User: The target is a bacterial FeS cluster biogenesis domain-containing protein: MESEVMDVELTDAAKKRVRELVSQAGCKGLRLAVRPAGCSGLEYLMDLAEGPSEGDLVRVCDGFELYVDAPSYATALTGLRLDFQQDLLSSGFVYNNPNQKGACGCGQSFSV

The starting design is a 69-residue minibinder: NKKKKKVKKVYKAFSRYILNGEMDGEYEKEFYEIAKENGIDVPAFDNDEQQLIADYKKFKKVVKKVLAQ

Backbone model:
Amino acid sequence: MESEVMDVELTDAAKKRVRELVSQAGCKGLRLAVRPAGCSGLEYLMDLAEGPSEGDLVRVCDGFELYVDAPSYATALTGLRLDFQQDLLSSGFVYNNPNQKGACGCGQSFSV
Amino acid sequence: NKKKKKVKKVYKAFSRYILNGEMDGEYEKEFYEIAKENGIDVPAFDNDEQQLIADYKKFKKVVKKVLAQ
Repeated sequence: MESEVMDVELTDAAKKRVRELVSQAGCKGLRLAVRPAGCSGLEYLMDLAEGPSEGDLVRVCDGFELYVDAPSYATALTGLRLDFQQDLLSSGFVYNNPNQKGACGCGQSFSV
Repeated sequence: NKKKKKVKKVYKAFSRYILNGEMDGEYEKEFYEIAKENGIDVPAFDNDEQQLIADYKKFKKVVKKVLAQ
């Protein structure tokens, strides 16, 4: 089996936003993971990163690198589509996750 | 050793704040403690993005200093 590109995608809007933040902060990329959450199971973690952690899945994008925690990928992040939405009232990253069954009110926690 | 783990957690929480605009309350108290211990002005989390990026860079230097001890 050849090296595989991970099945996590960012929209053009999300890529643009991440590229801006990474450039301004002086980091190399964006890291995605999940952690246990007491109320519903899992919580998304999104960090600015200076490089991959040991074992991370890595994708080189235009202007930044994407790192995904390998256990998180296997458990909950396969097929994730990350978007960034901005309107008159608010802006923020949006997680479109085929593994997700429900989200808590904050939108940062979910069950699978 | 515990101090280093705490500093790493808070650093990650700050990067999440920059990305998402909200900080998890579990880390906010620790952030203020570490900032005060290291002489960093306590940032206003409701400021504009450019100020938040500047504060993040200052905090990054503190994290490096603590981890080198």

How does it sit?

Advisor: Structures and outcomes here are computed, not measured. On the binder's first helix, Leu19 nestles against target Leu30, Met46, Asp47, Leu48 and Phe93, Ser15 hydrogen-bonds to Asp47 and Leu48's backbone, and Arg16 pairs with Asp47. On its third helix, Ile53, Tyr56 and Lys57 cover the area around target Gln24 and Ala25, while Glu49 and Lys60 form salt bridges with target Arg17 and Glu50, respectively.

User: Tell me what Tyr56→Lys does to affinity.

Advisor: It lowers predicted affinity, so the parent sequence, the best so far, stays. The tyrosine rests on target Ala25, Cys27 and Leu48; with lysine, no reliable pose emerges. A flexible, charged chain probably suits this nonpolar patch poorly.

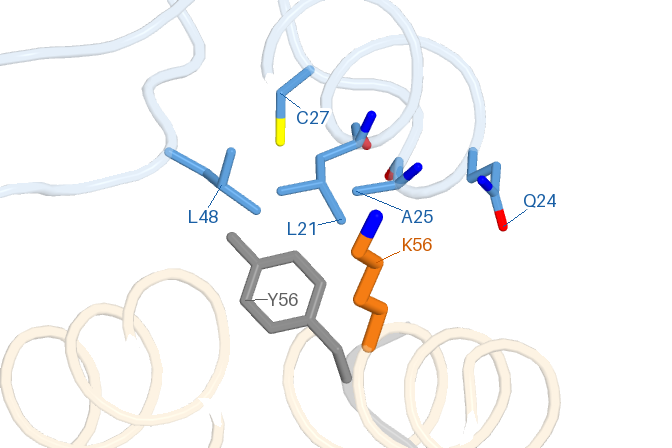
Tyr56→Lys laid onto the parent's pose near target Ala25, Cys27 and Leu48, with the old side chain gray, the new orange and target residues blue. Each close-up shows one of several predicted models, with close polar atoms joined by dashes; only those that persist from model to model count as bonds in the text.

User: Is binding preserved, improved or reduced following Asp55→Gln?

Advisor: Improved, in the prediction, and the change is kept. Neither side chain on the third helix steadily touches the target. Binder Ile53 gains contact with target Ala25 while other contacts lapse, leaving the cause unclear.

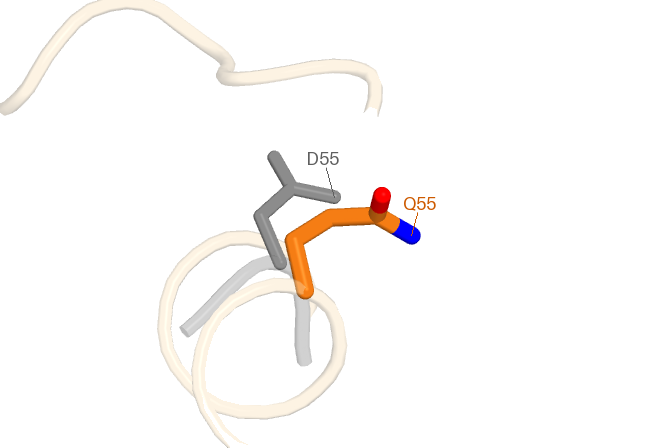
Asp55→Gln, with no target residue close enough to draw.

User: Would Lys5→Arg make the binder bind any differently?

Advisor: Essentially no differently, as modelled, so the parent sequence stays. Both side chains are positive, and neither makes lasting target contact from the first helix.

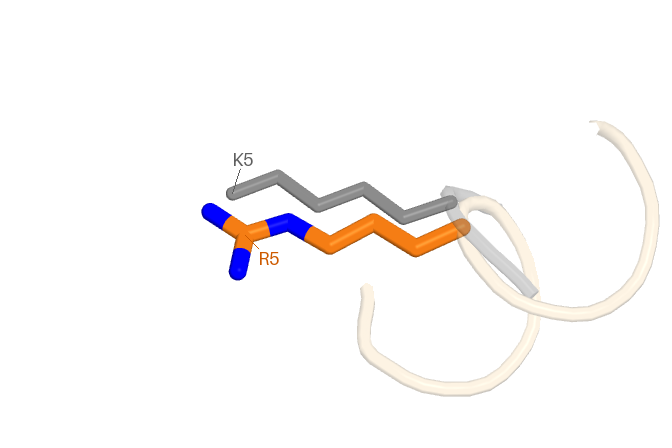
Lys5→Arg, with no target residue in range.

User: True or false: Lys60→Arg binds less tightly than the parent sequence.

Advisor: False; it is predicted to bind more tightly and carries forward. Arginine keeps the bonds to target Glu50 and Ala25's backbone but loses one to Gly26, while binder Lys57 regains a hydrogen bond to target Gln24's backbone. Arginine's broader charged tip may fit better here.

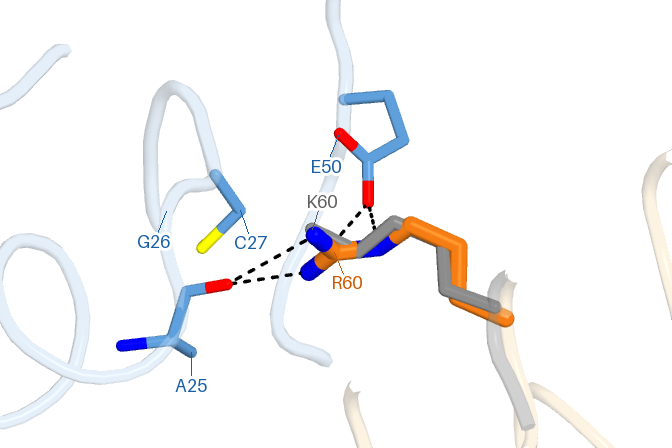
Lys60→Arg beside target Ala25, Gly26 and Glu50.

User: What does Lys12→Arg/Glu26→Arg do to the strength of the complex?

Advisor: It strengthens the modelled complex, and both changes stay. Binder position 12 only grazes target Asp47 either way. On the second helix, Arg26 makes a salt bridge with target Glu43 that glutamate could not, despite nearby target Arg35, and binder Tyr27 now hydrogen-bonds to that arginine. These links plausibly help, though neither change is tested alone.

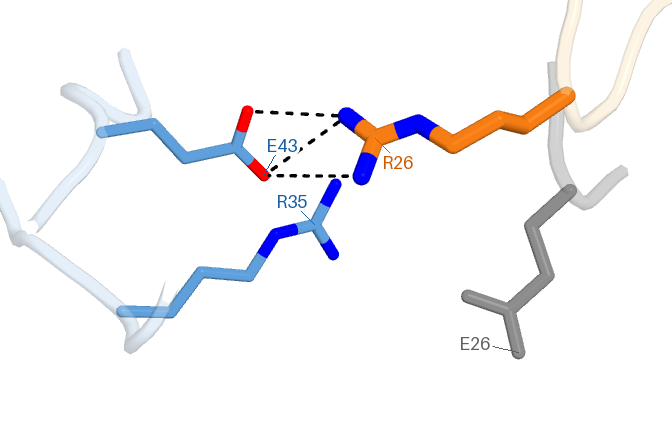
Glu26→Arg with target Arg35 and Glu43.

User: Tell me how Arg12→Lys/Arg16→Met affects affinity.

Advisor: Predicted affinity falls sharply, and the pair is dropped. Binder Arg16's salt bridge to target Asp47 disappears, and methionine merely brushes target Glu43 through Met46. Lys12 picks up a bridge to Asp47, but near the target's positive Arg31, and apparently cannot compensate.

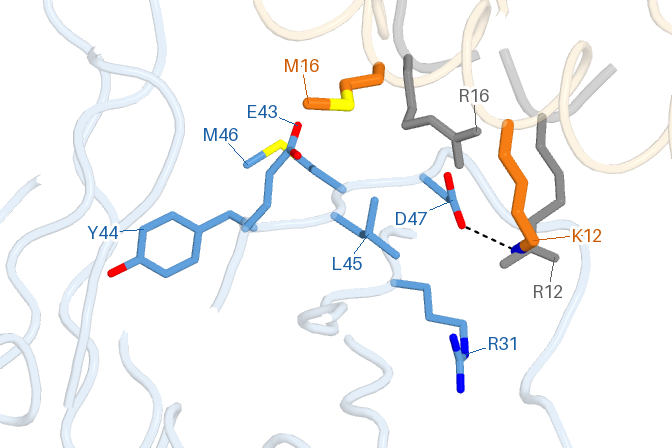
Arg12→Lys/Arg16→Met near target Arg31, Glu43 and Asp47.

User: Does Arg12→Lys/Glu28→Met preserve, improve or reduce binding?

Advisor: It reduces computed binding, so neither is kept. Binder position 12 still skims target Asp47, and position 28 makes no steady contact. However, binder Arg26 and Tyr27 lose their links to target Glu43 and Arg35, perhaps because the second helix shifts.

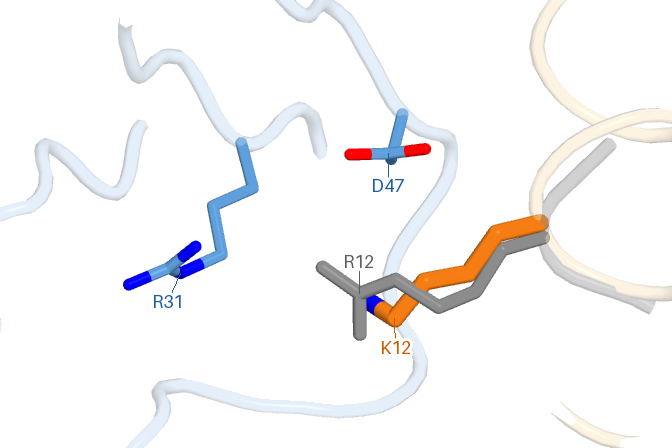
Arg12→Lys near target Arg31 and Asp47.

User: Would Tyr27→Asp bind any differently from the parent sequence?

Advisor: Yes, more weakly by prediction, so tyrosine stays. Its hydrogen bond to target Arg35 becomes a salt bridge. That sounds attractive, but the ring's reach or bulk may matter more than charge.

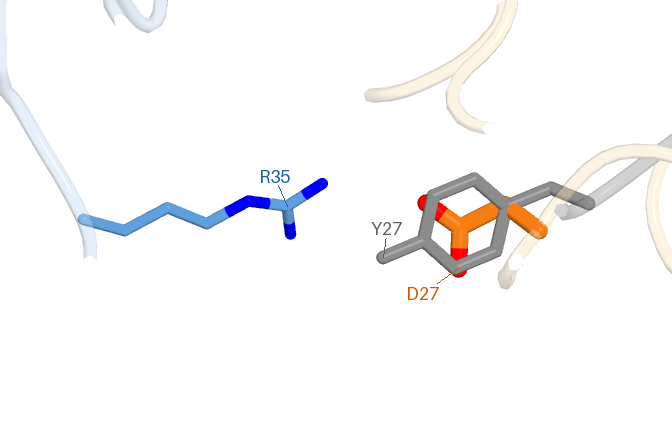
Tyr27→Asp beside target Arg35.

User: True or false: Tyr11→Phe/Arg12→Ile binds less tightly.

Advisor: True, far less tightly as predicted, and it is discarded. The variant has no dependable placement. Phenylalanine lacks the hydroxyl that bonds to target Glu50, and isoleucine removes a positive charge near target Asp47; either could contribute.

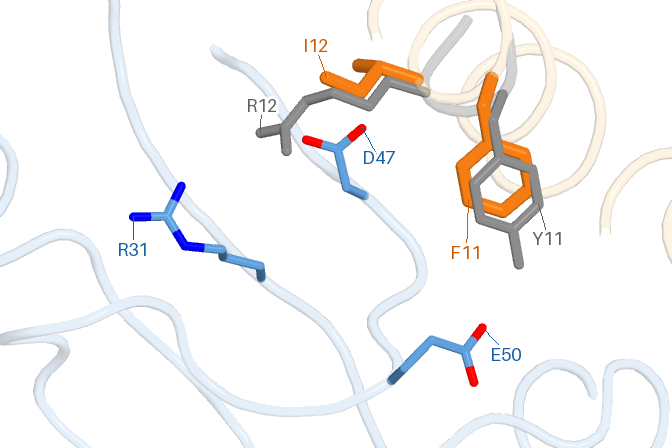
Tyr11→Phe/Arg12→Ile overlaid on the parent's pose near target Arg31, Asp47 and Glu50.

User: What does Arg12→Ala/Arg60→Val do to the complex?

Advisor: It greatly weakens the predicted complex, so the parent sequence holds. The pose becomes uncertain. Valine cannot reproduce binder Arg60's bonds to target Glu50 and Ala25's backbone, though losing Arg12 may also hurt.

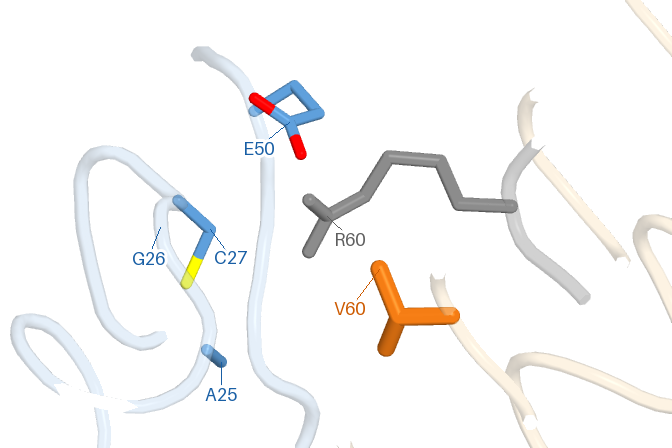
Arg60→Val near target Ala25 and Glu50.

User: Tell me what Leu19→Phe/Gln50→Glu does to affinity.

Advisor: It lowers expected affinity greatly, and both are rejected. Phenylalanine keeps leucine's contacts and adds target Leu21, while binder position 50 still only brushes target Gln24. Yet binder Tyr11 switches from target Glu50 to Asp47, and binder Arg16 from Asp47 to Glu43. The larger ring may displace the first helix, although the added charge could share the blame.

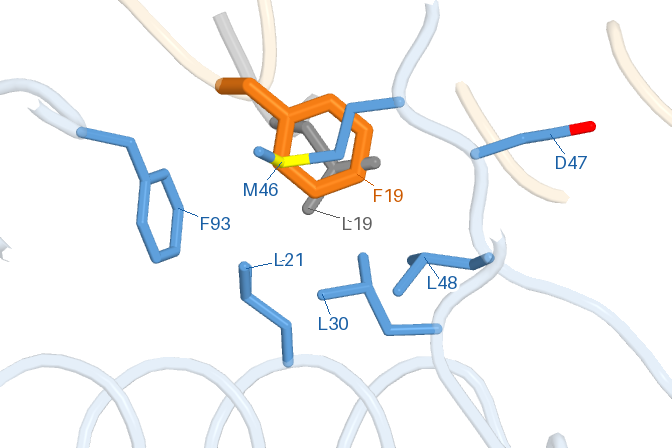
Leu19→Phe among target Leu21, Leu30, Met46, Leu48 and Phe93.

User: Is binding preserved, improved or reduced after Ile53→Leu/Tyr56→Asn?

Advisor: Much reduced, by prediction, so the parent sequence remains. Isoleucine covers target Gln24 and Ala25, and tyrosine covers Ala25 and Leu48; the variant finds no convincing pose. As with lysine earlier, losing the ring is a likely cause, though leucine's part is unknown.

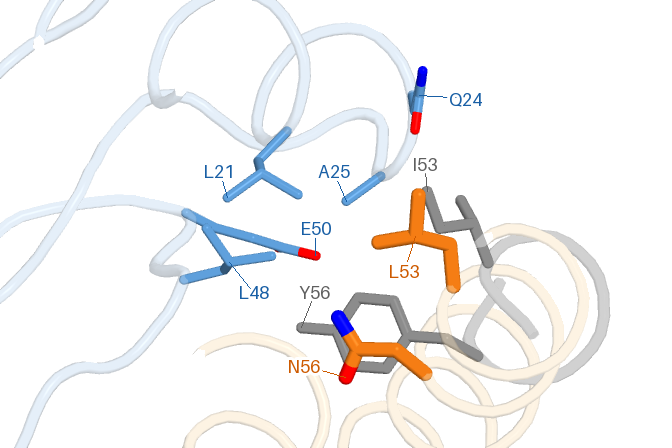
Ile53→Leu/Tyr56→Asn near target Gln24, Ala25 and Leu48.

User: Would Lys8→Arg/Asn38→Tyr alter binding?

Advisor: Yes, it is predicted to bind more strongly and becomes the parent sequence. These first- and second-helix positions lack steady target contact before and after, so contacts do not explain the gain.

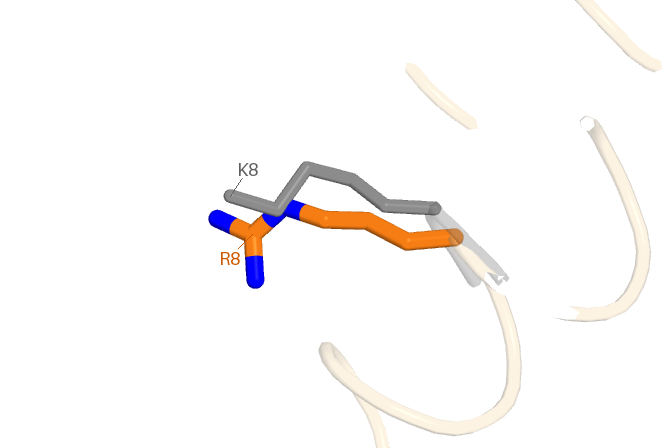
Lys8→Arg, with no target residue near enough to show.

User: True or false: Tyr11→Leu/Lys61→Arg binds less tightly than this parent.

Advisor: True, predicted binding is weaker, and the pair is set aside. Leucine loses the hydrogen bond to target Glu50, and binder Lys57 releases target Gln24's backbone. Position 61 has no stable contact either way. As with phenylalanine, the missing hydroxyl is a suspect.

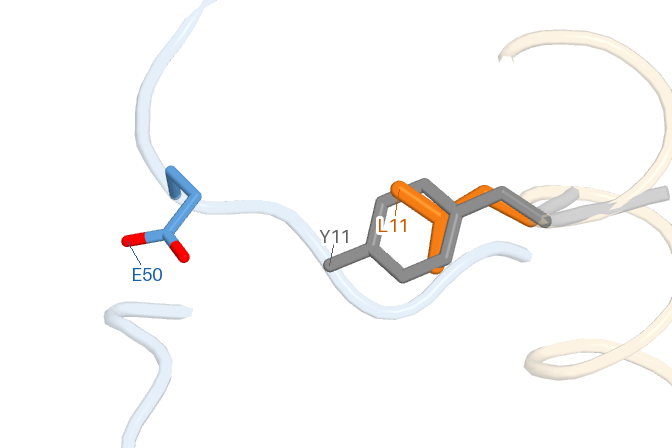
Tyr11→Leu near target Glu50.

User: What does Glu49→Asn do to the strength of the complex?

Advisor: It weakens the modelled complex severely, so glutamate stays. The salt bridge to target Arg17 gives way to glancing contact with Arg17 and Leu21. Shorter, neutral asparagine probably cannot anchor this end of the third helix.

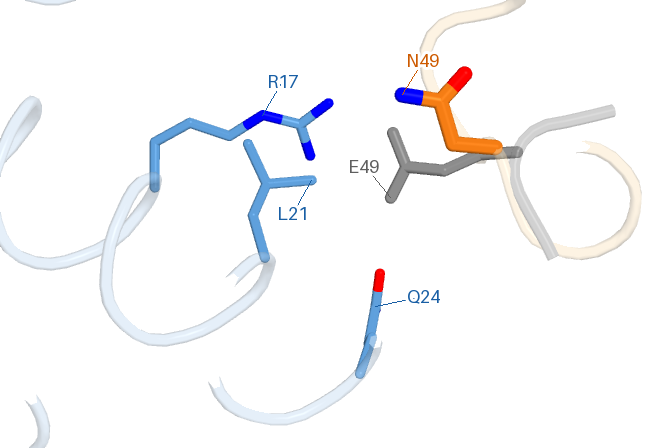
Glu49→Asn near target Arg17, Leu21 and Gln24.

User: Tell me how Asp24→Ser affects affinity.

Advisor: Computed affinity drops steeply, and the change is rejected. This loop aspartate has no steady target contact in the parent sequence. Serine grazes target Arg35, and binder Tyr27 loses its bond to that residue. The aspartate, paired with Arg35 in the starting design, may shape the loop or offset nearby positive charge.

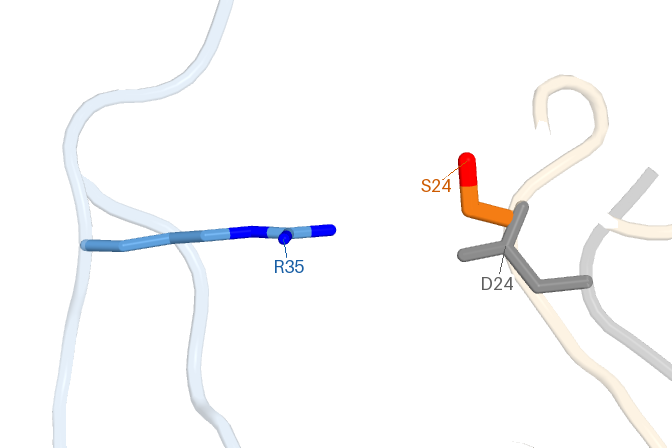
Asp24→Ser near target Arg35.

User: Does Arg16→Ser/Leu19→Met preserve, improve or reduce binding?

Advisor: It reduces predicted binding heavily and is not kept. No trustworthy pose remains. Serine cannot form arginine's salt bridge to target Asp47, and flexible methionine may fit less snugly than leucine against target Leu30, Met46 and Leu48; their effects cannot be separated.

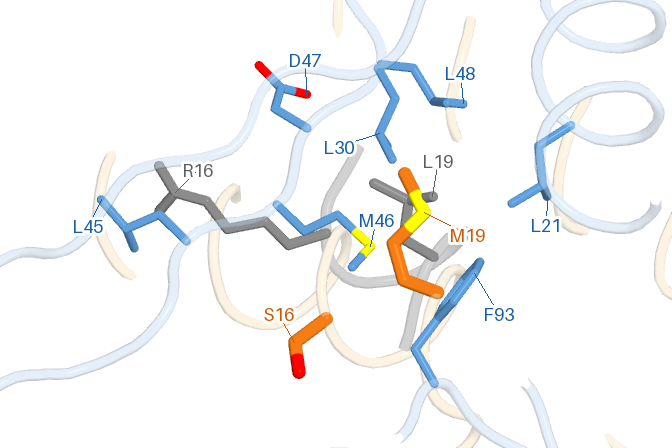
Arg16→Ser/Leu19→Met near target Leu30, Met46, Asp47 and Leu48.

User: Which design is best overall?

Advisor: The one carrying Lys8→Arg/Lys12→Arg/Glu26→Arg/Asn38→Tyr/Asp55→Gln/Lys60→Arg. It has a confidently modelled interface and is predicted to bind far better than the start.

Its sequence is: NKKKKKVRKVYRAFSRYILNGEMDGRYEKEFYEIAKEYGIDVPAFDNDEQQLIAQYKKFRKVVKKVLAQ

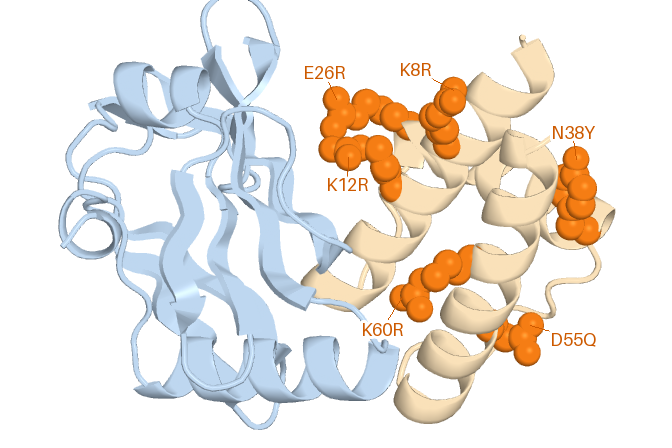
The final complex, with the target pale blue, the binder pale orange and side chains that differ from the start as orange spheres.

User: What does this target want from a binder?

Advisor: The predictions favor a nonpolar center ringed by matched charges. Binder Ile18, Leu19 and Tyr56 cover target Leu48 and its surroundings, Ile53 and Lys57 lie over Gln24 and Ala25, and Ser15 bonds to Leu48's backbone. Around them, the binder does best with glutamate at 49 for target Arg17, arginines at 16, 26 and 60 for target Asp47, Glu43 and Glu50, and tyrosines at 11 and 27 for target Glu50 and Arg35. Binder Asp24 is worth keeping despite lacking steady contact.

The predictions disfavor neutralizing binder Glu49 or Asp24, putting lysine at 56, or putting aspartate at 27. Replacing binder Tyr11, Arg12, Arg16 or Leu19 also looks risky, though that evidence comes only from paired changes. An extra contact or salt bridge does not by itself mean better predicted binding.